# Changing an antibody Fv against an ArsR family regulator

The target was an ArsR family transcriptional regulator from a Paracoccaceae bacterium: MSRPETDHIARLSFAMGHPRRVALFDLLSARPETGNSLAALENASKIPRASLIYHLRRMESVGLVRRRAKGSSTELTLVRSALSPLKSAVASRACGTLSAGIQPPKLKVYT

The starting Fv, with its heavy (HC) and light (LC) chains each numbered sequentially: VH: EVQLVESGGNLVQPGGSLRLSCEVSGFTISSYPMSWVRQAPGQGLEWLSIILESGFSLYAESVKDRFTISRPDSKNTLYLQMNSLRAEDTGTYFCARIRYYYSSSMDVWGQGTTVTVSS VL: DIQMTQSPSSLSASVGDRVTITCQASQDISRYLNWYQQKPGKAPKLLIYGASSLHTGVSSKFSGSGSGTHFTLTISSLQPEDIATYYCQQDYDPAQSFGGGTKVEIK

Structure prediction before any mutation:
Amino acid sequence: MSRPETDHIARLSFAMGHPRRVALFDLLSARPETGNSLAALENASKIPRASLIYHLRRMESVGLVRRRAKGSSTELTLVRSALSPLKSAVASRACGTLSAGIQPPKLKVYT
Amino acid sequence: EVQLVESGGNLVQPGGSLRLSCEVSGFTISSYPMSWVRQAPGQGLEWLSIILESGFSLYAESVKDRFTISRPDSKNTLYLQMNSLRAEDTGTYFCARIRYYYSSSMDVWGQGTTVTVSS
Amino acid sequence: DIQMTQSPSSLSASVGDRVTITCQASQDISRYLNWYQQKPGKAPKLLIYGASSLHTGVSSKFSGSGSGTHFTLTISSLQPEDIATYYCQQDYDPAQSFGGGTKVEIK
Repeated sequence: MSRPETDHIARLSFAMGHPRRVALFDLLSARPETGNSLAALENASKIPRASLIYHLRRMESVGLVRRRAKGSSTELTLVRSALSPLKSAVASRACGTLSAGIQPPKLKVYT
Repeated sequence: EVQLVESGGNLVQPGGSLRLSCEVSGFTISSYPMSWVRQAPGQGLEWLSIILESGFSLYAESVKDRFTISRPDSKNTLYLQMNSLRAEDTGTYFCARIRYYYSSSMDVWGQGTTVTVSS
Repeated sequence: DIQMTQSPSSLSASVGDRVTITCQASQDISRYLNWYQQKPGKAPKLLIYGASSLHTGVSSKFSGSGSGTHFTLTISSLQPEDIATYYCQQDYDPAQSFGGGTKVEIK
């Protein structure tokens, strides 16, 4: 396992590791294929615009959120498959399926 | 070894401009959020600005529209362009790396550069 | 903006004393609270992140606790090298803010 792979799992965990980002994940999950405007997310989340953009950028940096131009506005969509490495890492450790004989740590993933 | 070294602090008149530099070694600057924090003589720490990995920036209200944080892709250097300087801007200016593994704390700091704005 | 209020603003204690510094947030910031030490003439240094997690290389004499709006930093046995100003800082909001600091001296 290379350092970039373990680093990526850590970055994914951090991207989900904030109450505001969990709330944004839930909002984006409700409309996974059609996306949300920044204005719609601001209104639904009640997160001030500057802080909202900050949190979305953190999720975007790991590929969890994608921005796409839609006319004069920006559409934000959840890329649920970006979580696959984290989901696999948690499942193998939580279920005791590790092949290396190292005692697995216990992890929690809040969705 | 991770190091941050600020430079560019100087004596400047009110209304003047100054550009601070923060040279980074031991990591790729574009992989971490970075911040500027200042400290007036005998006073506490004041957060000024953050720049994200993407280049997105935020500013404290006290410096918004006067200060610009930047990080050119071709350099391992963070900048703070300070315009319309006031006496209240006098202080020591630190650059800091913000970790985003496990926390968003400022895990590495420079030693600071001193700016004096005198009338 | 999230305001951070530290108390006391200064304190004086004897070598070996247990020292407790408090920090209050103007809103619930969960455990998004960091502690920094700044010795005279030096840059700040991270001590505690996430309210209670000890930063790499920091002495276990320092401990942090709290969540929500009330947080504490404890120095288990004050020594001369602990003369410094201690700052709390929230990272719940990207527009981060510091407490006003607590200056610690040995009497």

Every structure and binding outcome described here was predicted by computation, not measured.

Trial 1. Histidine went in place of HC Tyr102, which grazed target Phe14, and lysine in place of LC Ala95, which had no lasting target contact. The variant's predicted affinity rose above that of the starting design, making it the baseline for further changes. The histidine still only grazed Phe14 and the lysine found no steady partner, so the contacts did not explain the gain.

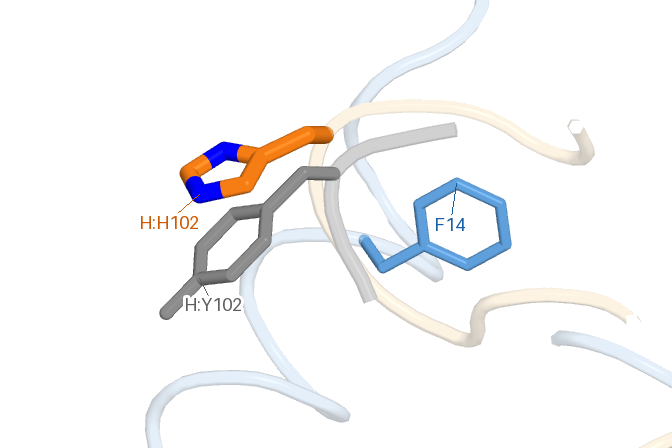
Histidine in place of HC Tyr102 near target Phe14, with the old side chain gray, the new one orange and the target blue. These views use one predicted model apiece and draw its polar contacts as dashes; a bond that most other predictions lack is treated as absent in the text.

Trial 2. Asparagine was put in place of HC Ser103, which brushed target Phe14, and tyrosine in place of LC Pro94, which rested against target Ser51 and Tyr54. Relative to the baseline, the pair was predicted to bind far worse and was dropped. No reliable binding arrangement emerged. Either change may have disturbed its loop, but their effects could not be separated.

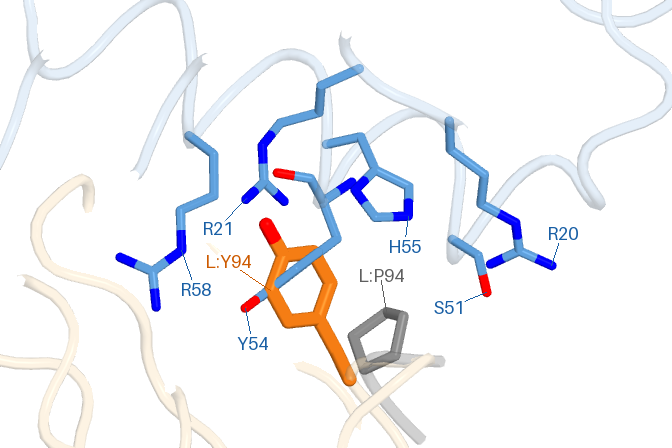
Tyrosine in place of LC Pro94, overlaid on the earlier pose near target Ser51, Tyr54 and His55.

Trial 3. The only change was isoleucine in place of HC Leu52, which lay against target Tyr54. Predicted binding went up, and this became the baseline. Isoleucine kept the Tyr54 contact and also reached target Arg57. It is the same size as leucine but branches nearer the backbone, so shape probably accounted for its better fit to this helix.

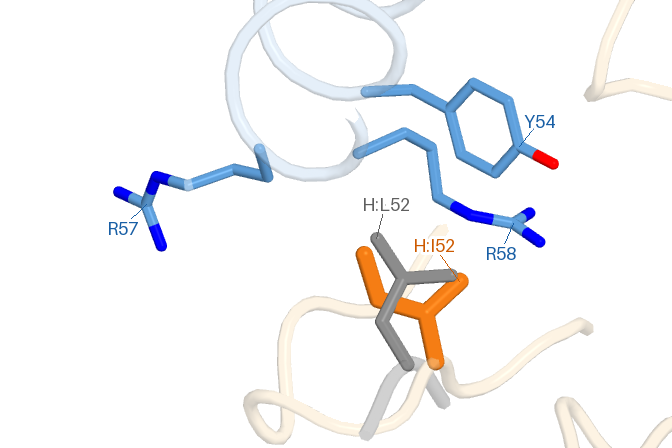
Isoleucine in place of HC Leu52, with target Tyr54, Arg57 and Arg58.

Trial 4. Asparagine went in place of HC Tyr101, which leaned on target Ala10, and valine in place of LC Asp93, which formed a salt bridge with target Arg20 and a hydrogen bond with Ser51. The result was a large loss of predicted affinity, and the baseline stood. The variant could not be placed with confidence. Valine can make neither polar interaction, a plausible cause, although losing the aromatic ring may also have mattered.

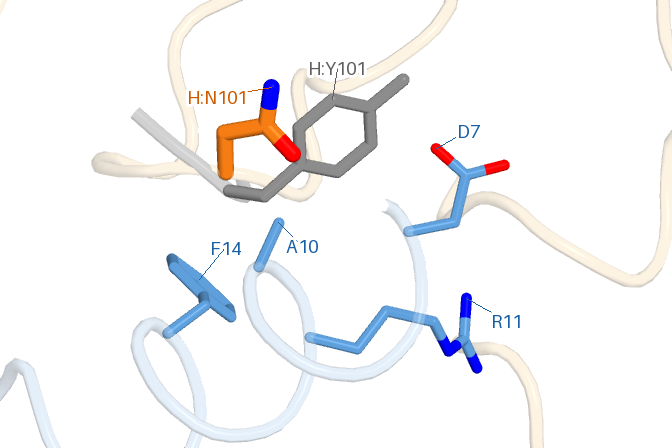
Asparagine in place of HC Tyr101, with target Asp7, Ala10, Arg11 and Phe14.

Trial 5. This trial put proline in place of HC Leu58, which contacted target Ala50 and Tyr54, and arginine in place of HC Tyr101, beside target Ala10. The variant's computed affinity sank far below the baseline, and it was discarded. There was no dependable complex to inspect. Proline may have distorted the backbone, or arginine may have been repelled by target Arg11.

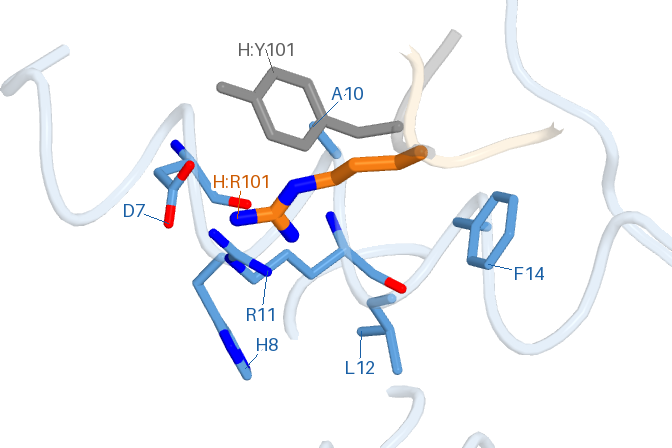
Arginine in place of HC Tyr101, overlaid on the earlier pose near target Asp7, Ala10, Arg11 and Phe14.

Trial 6. Leucine was tried in place of HC Phe56, which covered target Ile53, Tyr54 and Arg57, with asparagine in place of HC Ser104, which skimmed target Phe14. Relative to the baseline, the pair was expected to bind about the same and was not kept. Leucine covered the same residues, and asparagine hydrogen-bonded to Tyr54. Both changes may have been neutral, or one may have offset the other.

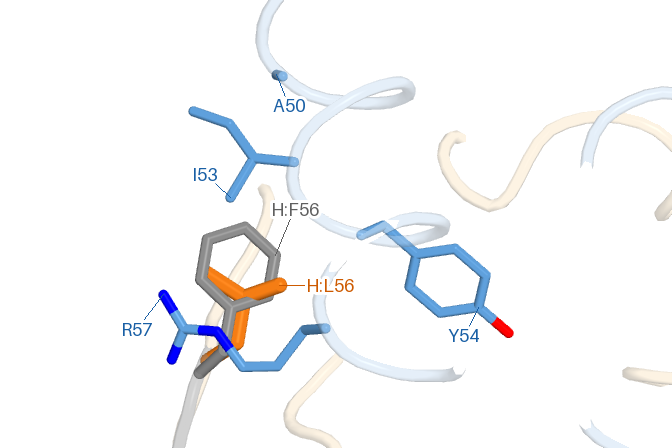
Leucine in place of HC Phe56, with target Ala50, Ile53, Tyr54 and Arg57.

Trial 7. Isoleucine went in place of HC Glu53, then salt-bridged to target Arg11, and phenylalanine in place of HC Tyr100, which lay against that arginine and hydrogen-bonded to it. Modelled binding went down steeply, so neither change was retained. No trustworthy pose was found. Removing both the carboxylate and the hydroxyl probably left Arg11 short of polar partners.

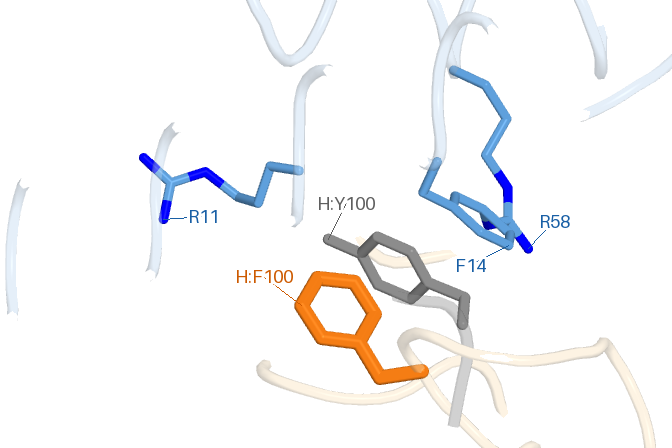
Phenylalanine in place of HC Tyr100, with target Arg11, Phe14 and Arg58.

Trial 8. The changes were proline in place of HC Ile52, which sat against target Tyr54 and Arg57, and aspartate in place of HC Tyr100, a partner of target Arg11. They brought a large predicted loss and were set aside. Proline reached only Tyr54, while aspartate merely grazed target Phe14 and Arg58. Tyr54 also lost contact with HC Phe56 and met HC Ile50, suggesting that the packing around it had rearranged unfavorably.

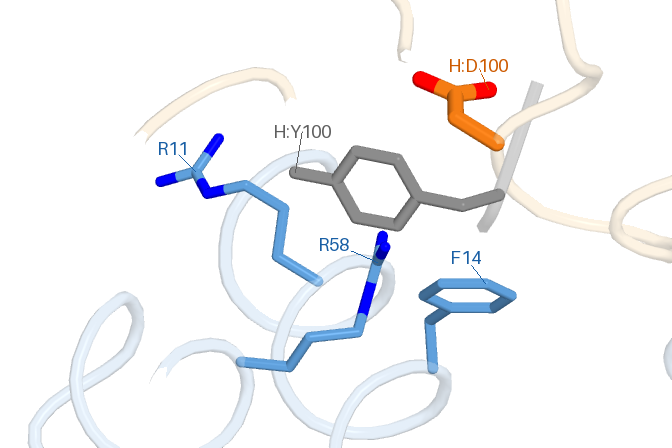
Aspartate in place of HC Tyr100, with target Arg11, Phe14 and Arg58.

Trial 9. Glutamate went in place of HC Tyr100, still bonded to target Arg11, and serine in place of LC Tyr32, which hydrogen-bonded to the backbone of target Gly17 and lay over His18 and Pro19. The variant's predicted affinity fell below the baseline, which stayed. Glutamate contacted target Phe14, hydrogen-bonded to Tyr54 and formed a salt bridge with Arg58, but serine scarcely reached His18. The light-chain losses probably outweighed these new contacts.

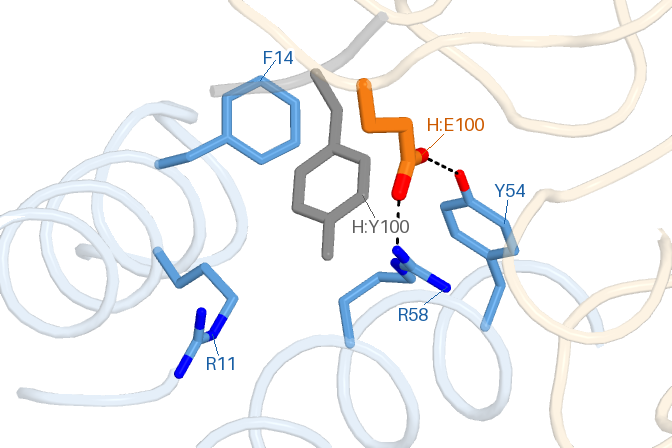
Glutamate in place of HC Tyr100, with target Arg11, Phe14, Tyr54 and Arg58.

Trial 10. Serine was put in place of HC Pro33, which just reached target Arg58, and tyrosine in place of LC Ser30, which had no consistent contact. Compared with the baseline, the pair was predicted to bind better, and both were carried forward. Serine hydrogen-bonded to Arg58, which proline's side chain cannot do, and the tyrosine settled against target Pro19. Aromatic rings pack well with proline, so either change could have helped.

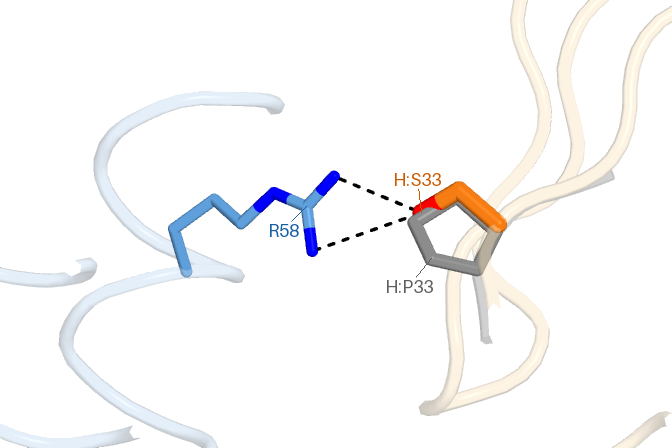
Serine in place of HC Pro33, with target Arg58.

Trial 11. Leucine in place of HC Phe56 was combined with tyrosine in place of LC Pro94. The phenylalanine had touched target Ile53, Tyr54 and Arg57, and the proline Ser51 and Tyr54. Computed binding went down, leaving the baseline unchanged. Tyrosine kept the proline's partners and added target Ala50, but leucine lost Tyr54, HC Leu58 lost Ala50, and HC Tyr100 lost its hydrogen bond to target Arg11. The bulky ring may have crowded its neighbors away.

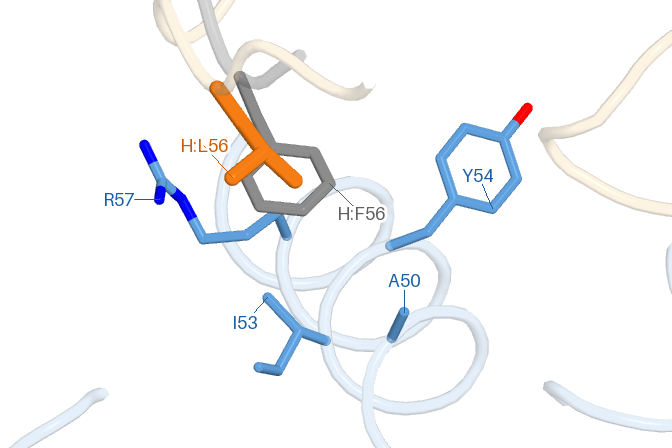
Leucine in place of HC Phe56, beside target Ala50, Ile53, Tyr54 and Arg57.

Trial 12. Glutamate went in place of HC Tyr100, hydrogen-bonded to target Arg11, and phenylalanine in place of HC Tyr101, which hydrogen-bonded to target Asp7 and rested on Ala10. The outcome was a gain in predicted affinity and a new baseline. Phenylalanine lay across Ala10, Arg11 and Phe14, while glutamate sat near the similarly charged Asp7. Broader nonpolar packing may have outweighed that repulsion, though neither change was tested alone.

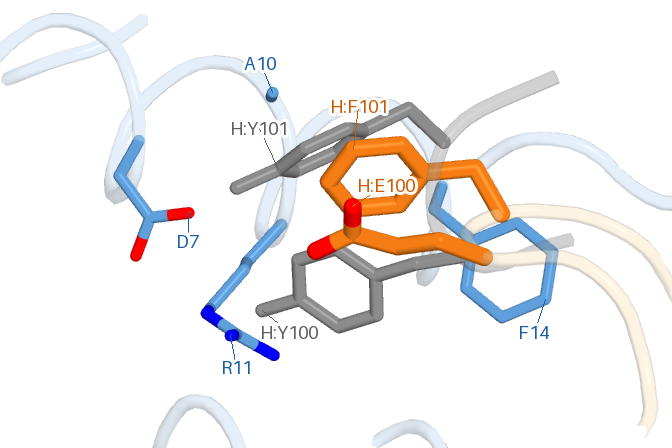
Glutamate in place of HC Tyr100 and phenylalanine in place of HC Tyr101, with target Asp7, Ala10, Arg11 and Phe14.

Trial 13. Isoleucine was tried in place of LC Tyr30, which rested on target Pro19, and glutamine in place of LC Tyr92, which spanned target His18, Pro19 and Arg20 and made a backbone hydrogen bond to His18. The variant's modelled affinity dropped far below the baseline, and it was discarded. Isoleucine hardly reached Pro19, and glutamine kept only the backbone bond. LC Tyr32 also lost its bond to target Gly17, and HC Phe101 left target Phe14, suggesting that the rings had steadied the wider interface.

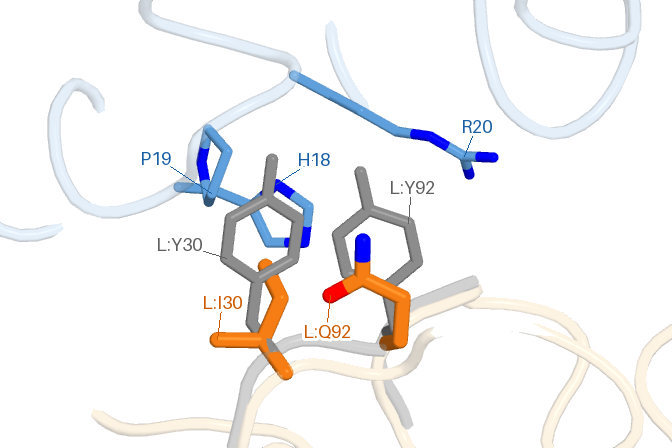
Isoleucine in place of LC Tyr30 and glutamine in place of LC Tyr92, with target His18, Pro19 and Arg20.

Trial 14. The single change was lysine in place of HC Glu100, which lay close to target Asp7. Relative to the baseline, it was predicted to bind worse, so glutamate stayed. Lysine formed no salt bridge with Asp7 and only brushed target Phe14. With target Arg11 and Arg58 in the vicinity, this site may disfavor positive charge despite its acidic neighbor.

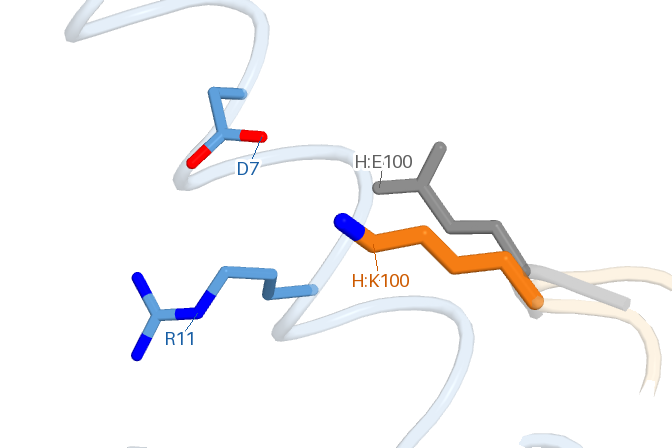
Lysine in place of HC Glu100, with target Asp7 and Arg11.

Trial 15. Lysine went in place of HC Leu58, which touched target Ala50, and phenylalanine in place of LC Tyr32, which bonded to the backbone of target Gly17 and covered His18 and Pro19. Predicted binding went down sharply, and the baseline held. Both new residues kept the packing, but the Gly17 bond vanished and the pose shifted, drawing HC Glu100 from target Asp7 and HC Phe101 from target Phe14. The hydroxyl may have fixed the binder's orientation, although the added charge could share the blame.

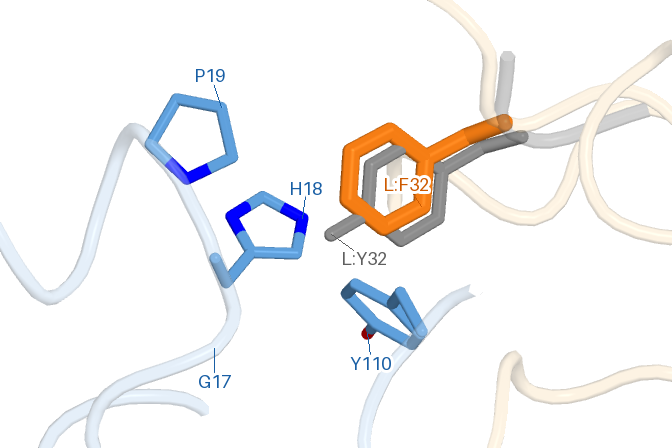
Phenylalanine in place of LC Tyr32, with target Gly17, His18, Pro19 and Tyr110.

Trial 16. Tyrosine was put in place of HC Phe56, which lay against target Ile53, Tyr54 and Arg57. The result was rough parity in predicted affinity, and phenylalanine was retained. Tyrosine preserved the packing and added a hydrogen bond to the backbone of target Ala50. That bond perhaps only repaid the cost of taking the hydroxyl out of water.

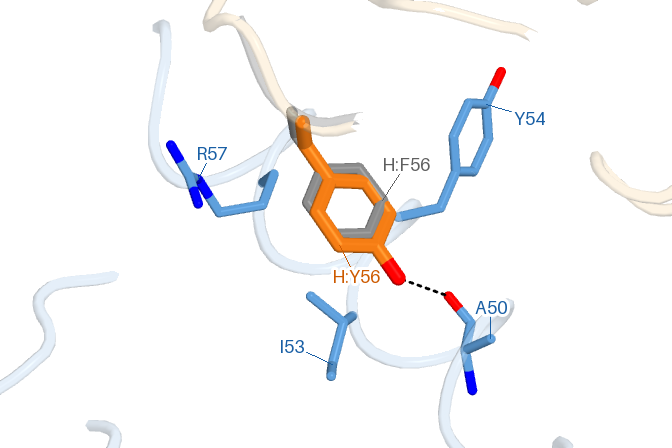
Tyrosine in place of HC Phe56, with target Ala50, Ile53, Tyr54 and Arg57.

Trial 17. Lysine went in place of HC His102, which grazed target Phe14 and Arg58, and phenylalanine in place of LC Tyr92, which engaged target His18, Pro19 and Arg20. The variant's predicted affinity sank below the baseline, and neither change was kept. Phenylalanine preserved the tyrosine's contacts, but lysine found no steady partner, HC Glu53 lost its salt bridge with Arg58, and HC Glu100 moved from target Asp7. The lysine's charge may have upset these interactions, though it was not tested alone.

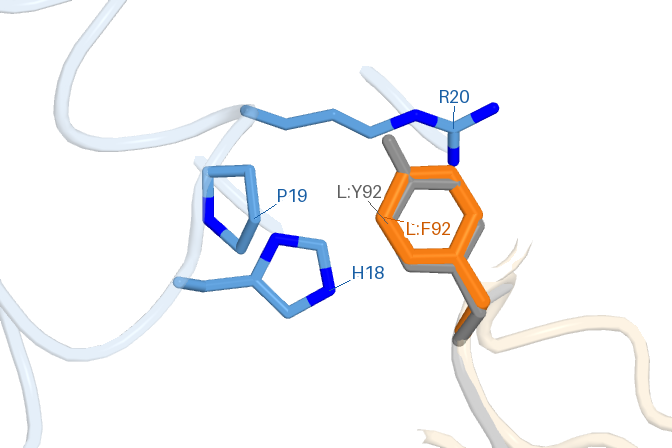
Phenylalanine in place of LC Tyr92, with target His18, Pro19 and Arg20.

The best design came from trial 12 and was predicted to bind far better than the start, with a confidently modelled interface. It had acquired HC Ser33, Ile52, Glu100, Phe101 and His102, and LC Tyr30 and Lys95.

Its sequence was: VH: EVQLVESGGNLVQPGGSLRLSCEVSGFTISSYSMSWVRQAPGQGLEWLSIIIESGFSLYAESVKDRFTISRPDSKNTLYLQMNSLRAEDTGTYFCARIREFHSSSMDVWGQGTTVTVSS VL: DIQMTQSPSSLSASVGDRVTITCQASQDIYRYLNWYQQKPGKAPKLLIYGASSLHTGVSSKFSGSGSGTHFTLTISSLQPEDIATYYCQQDYDPKQSFGGGTKVEIK

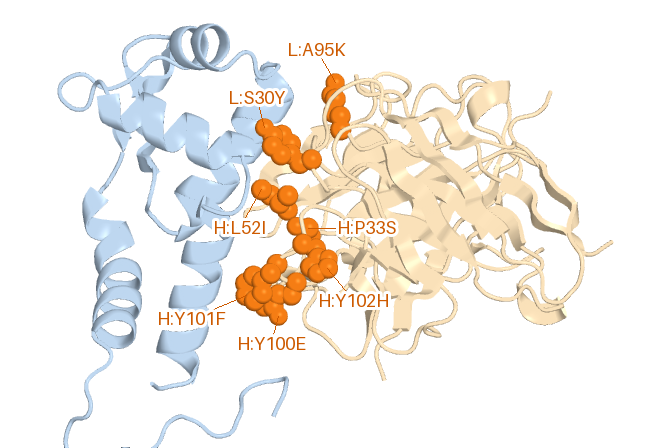
The final complex, with the target pale blue, the binder pale orange and side chains that differ from the start as orange spheres.

Around target Gly17 to Arg20, the predictions favored aromatic rings at LC 30, 32 and 92, probably including a hydroxyl at LC 32, with LC Asp93 pairing with target Arg20 and Ser51. Along the target helix from Ala50 to Arg58, they favored nonpolar packing by HC Ile52, HC Leu58, LC Pro94 and phenylalanine or tyrosine at HC 56, while HC Ser33 and HC Glu53 gave Arg58 polar partners. Near target Ala10, Arg11 and Phe14, they favored HC Phe101 together with HC Glu100.

The predictions argued against lysine at HC 100. Less certainly, because those changes came in pairs, they also disfavored positive charge at HC 58, 101 or 102, proline at HC 52 or 58, bulk at LC 94, and removing the interface's light-chain rings or salt-bridging acids.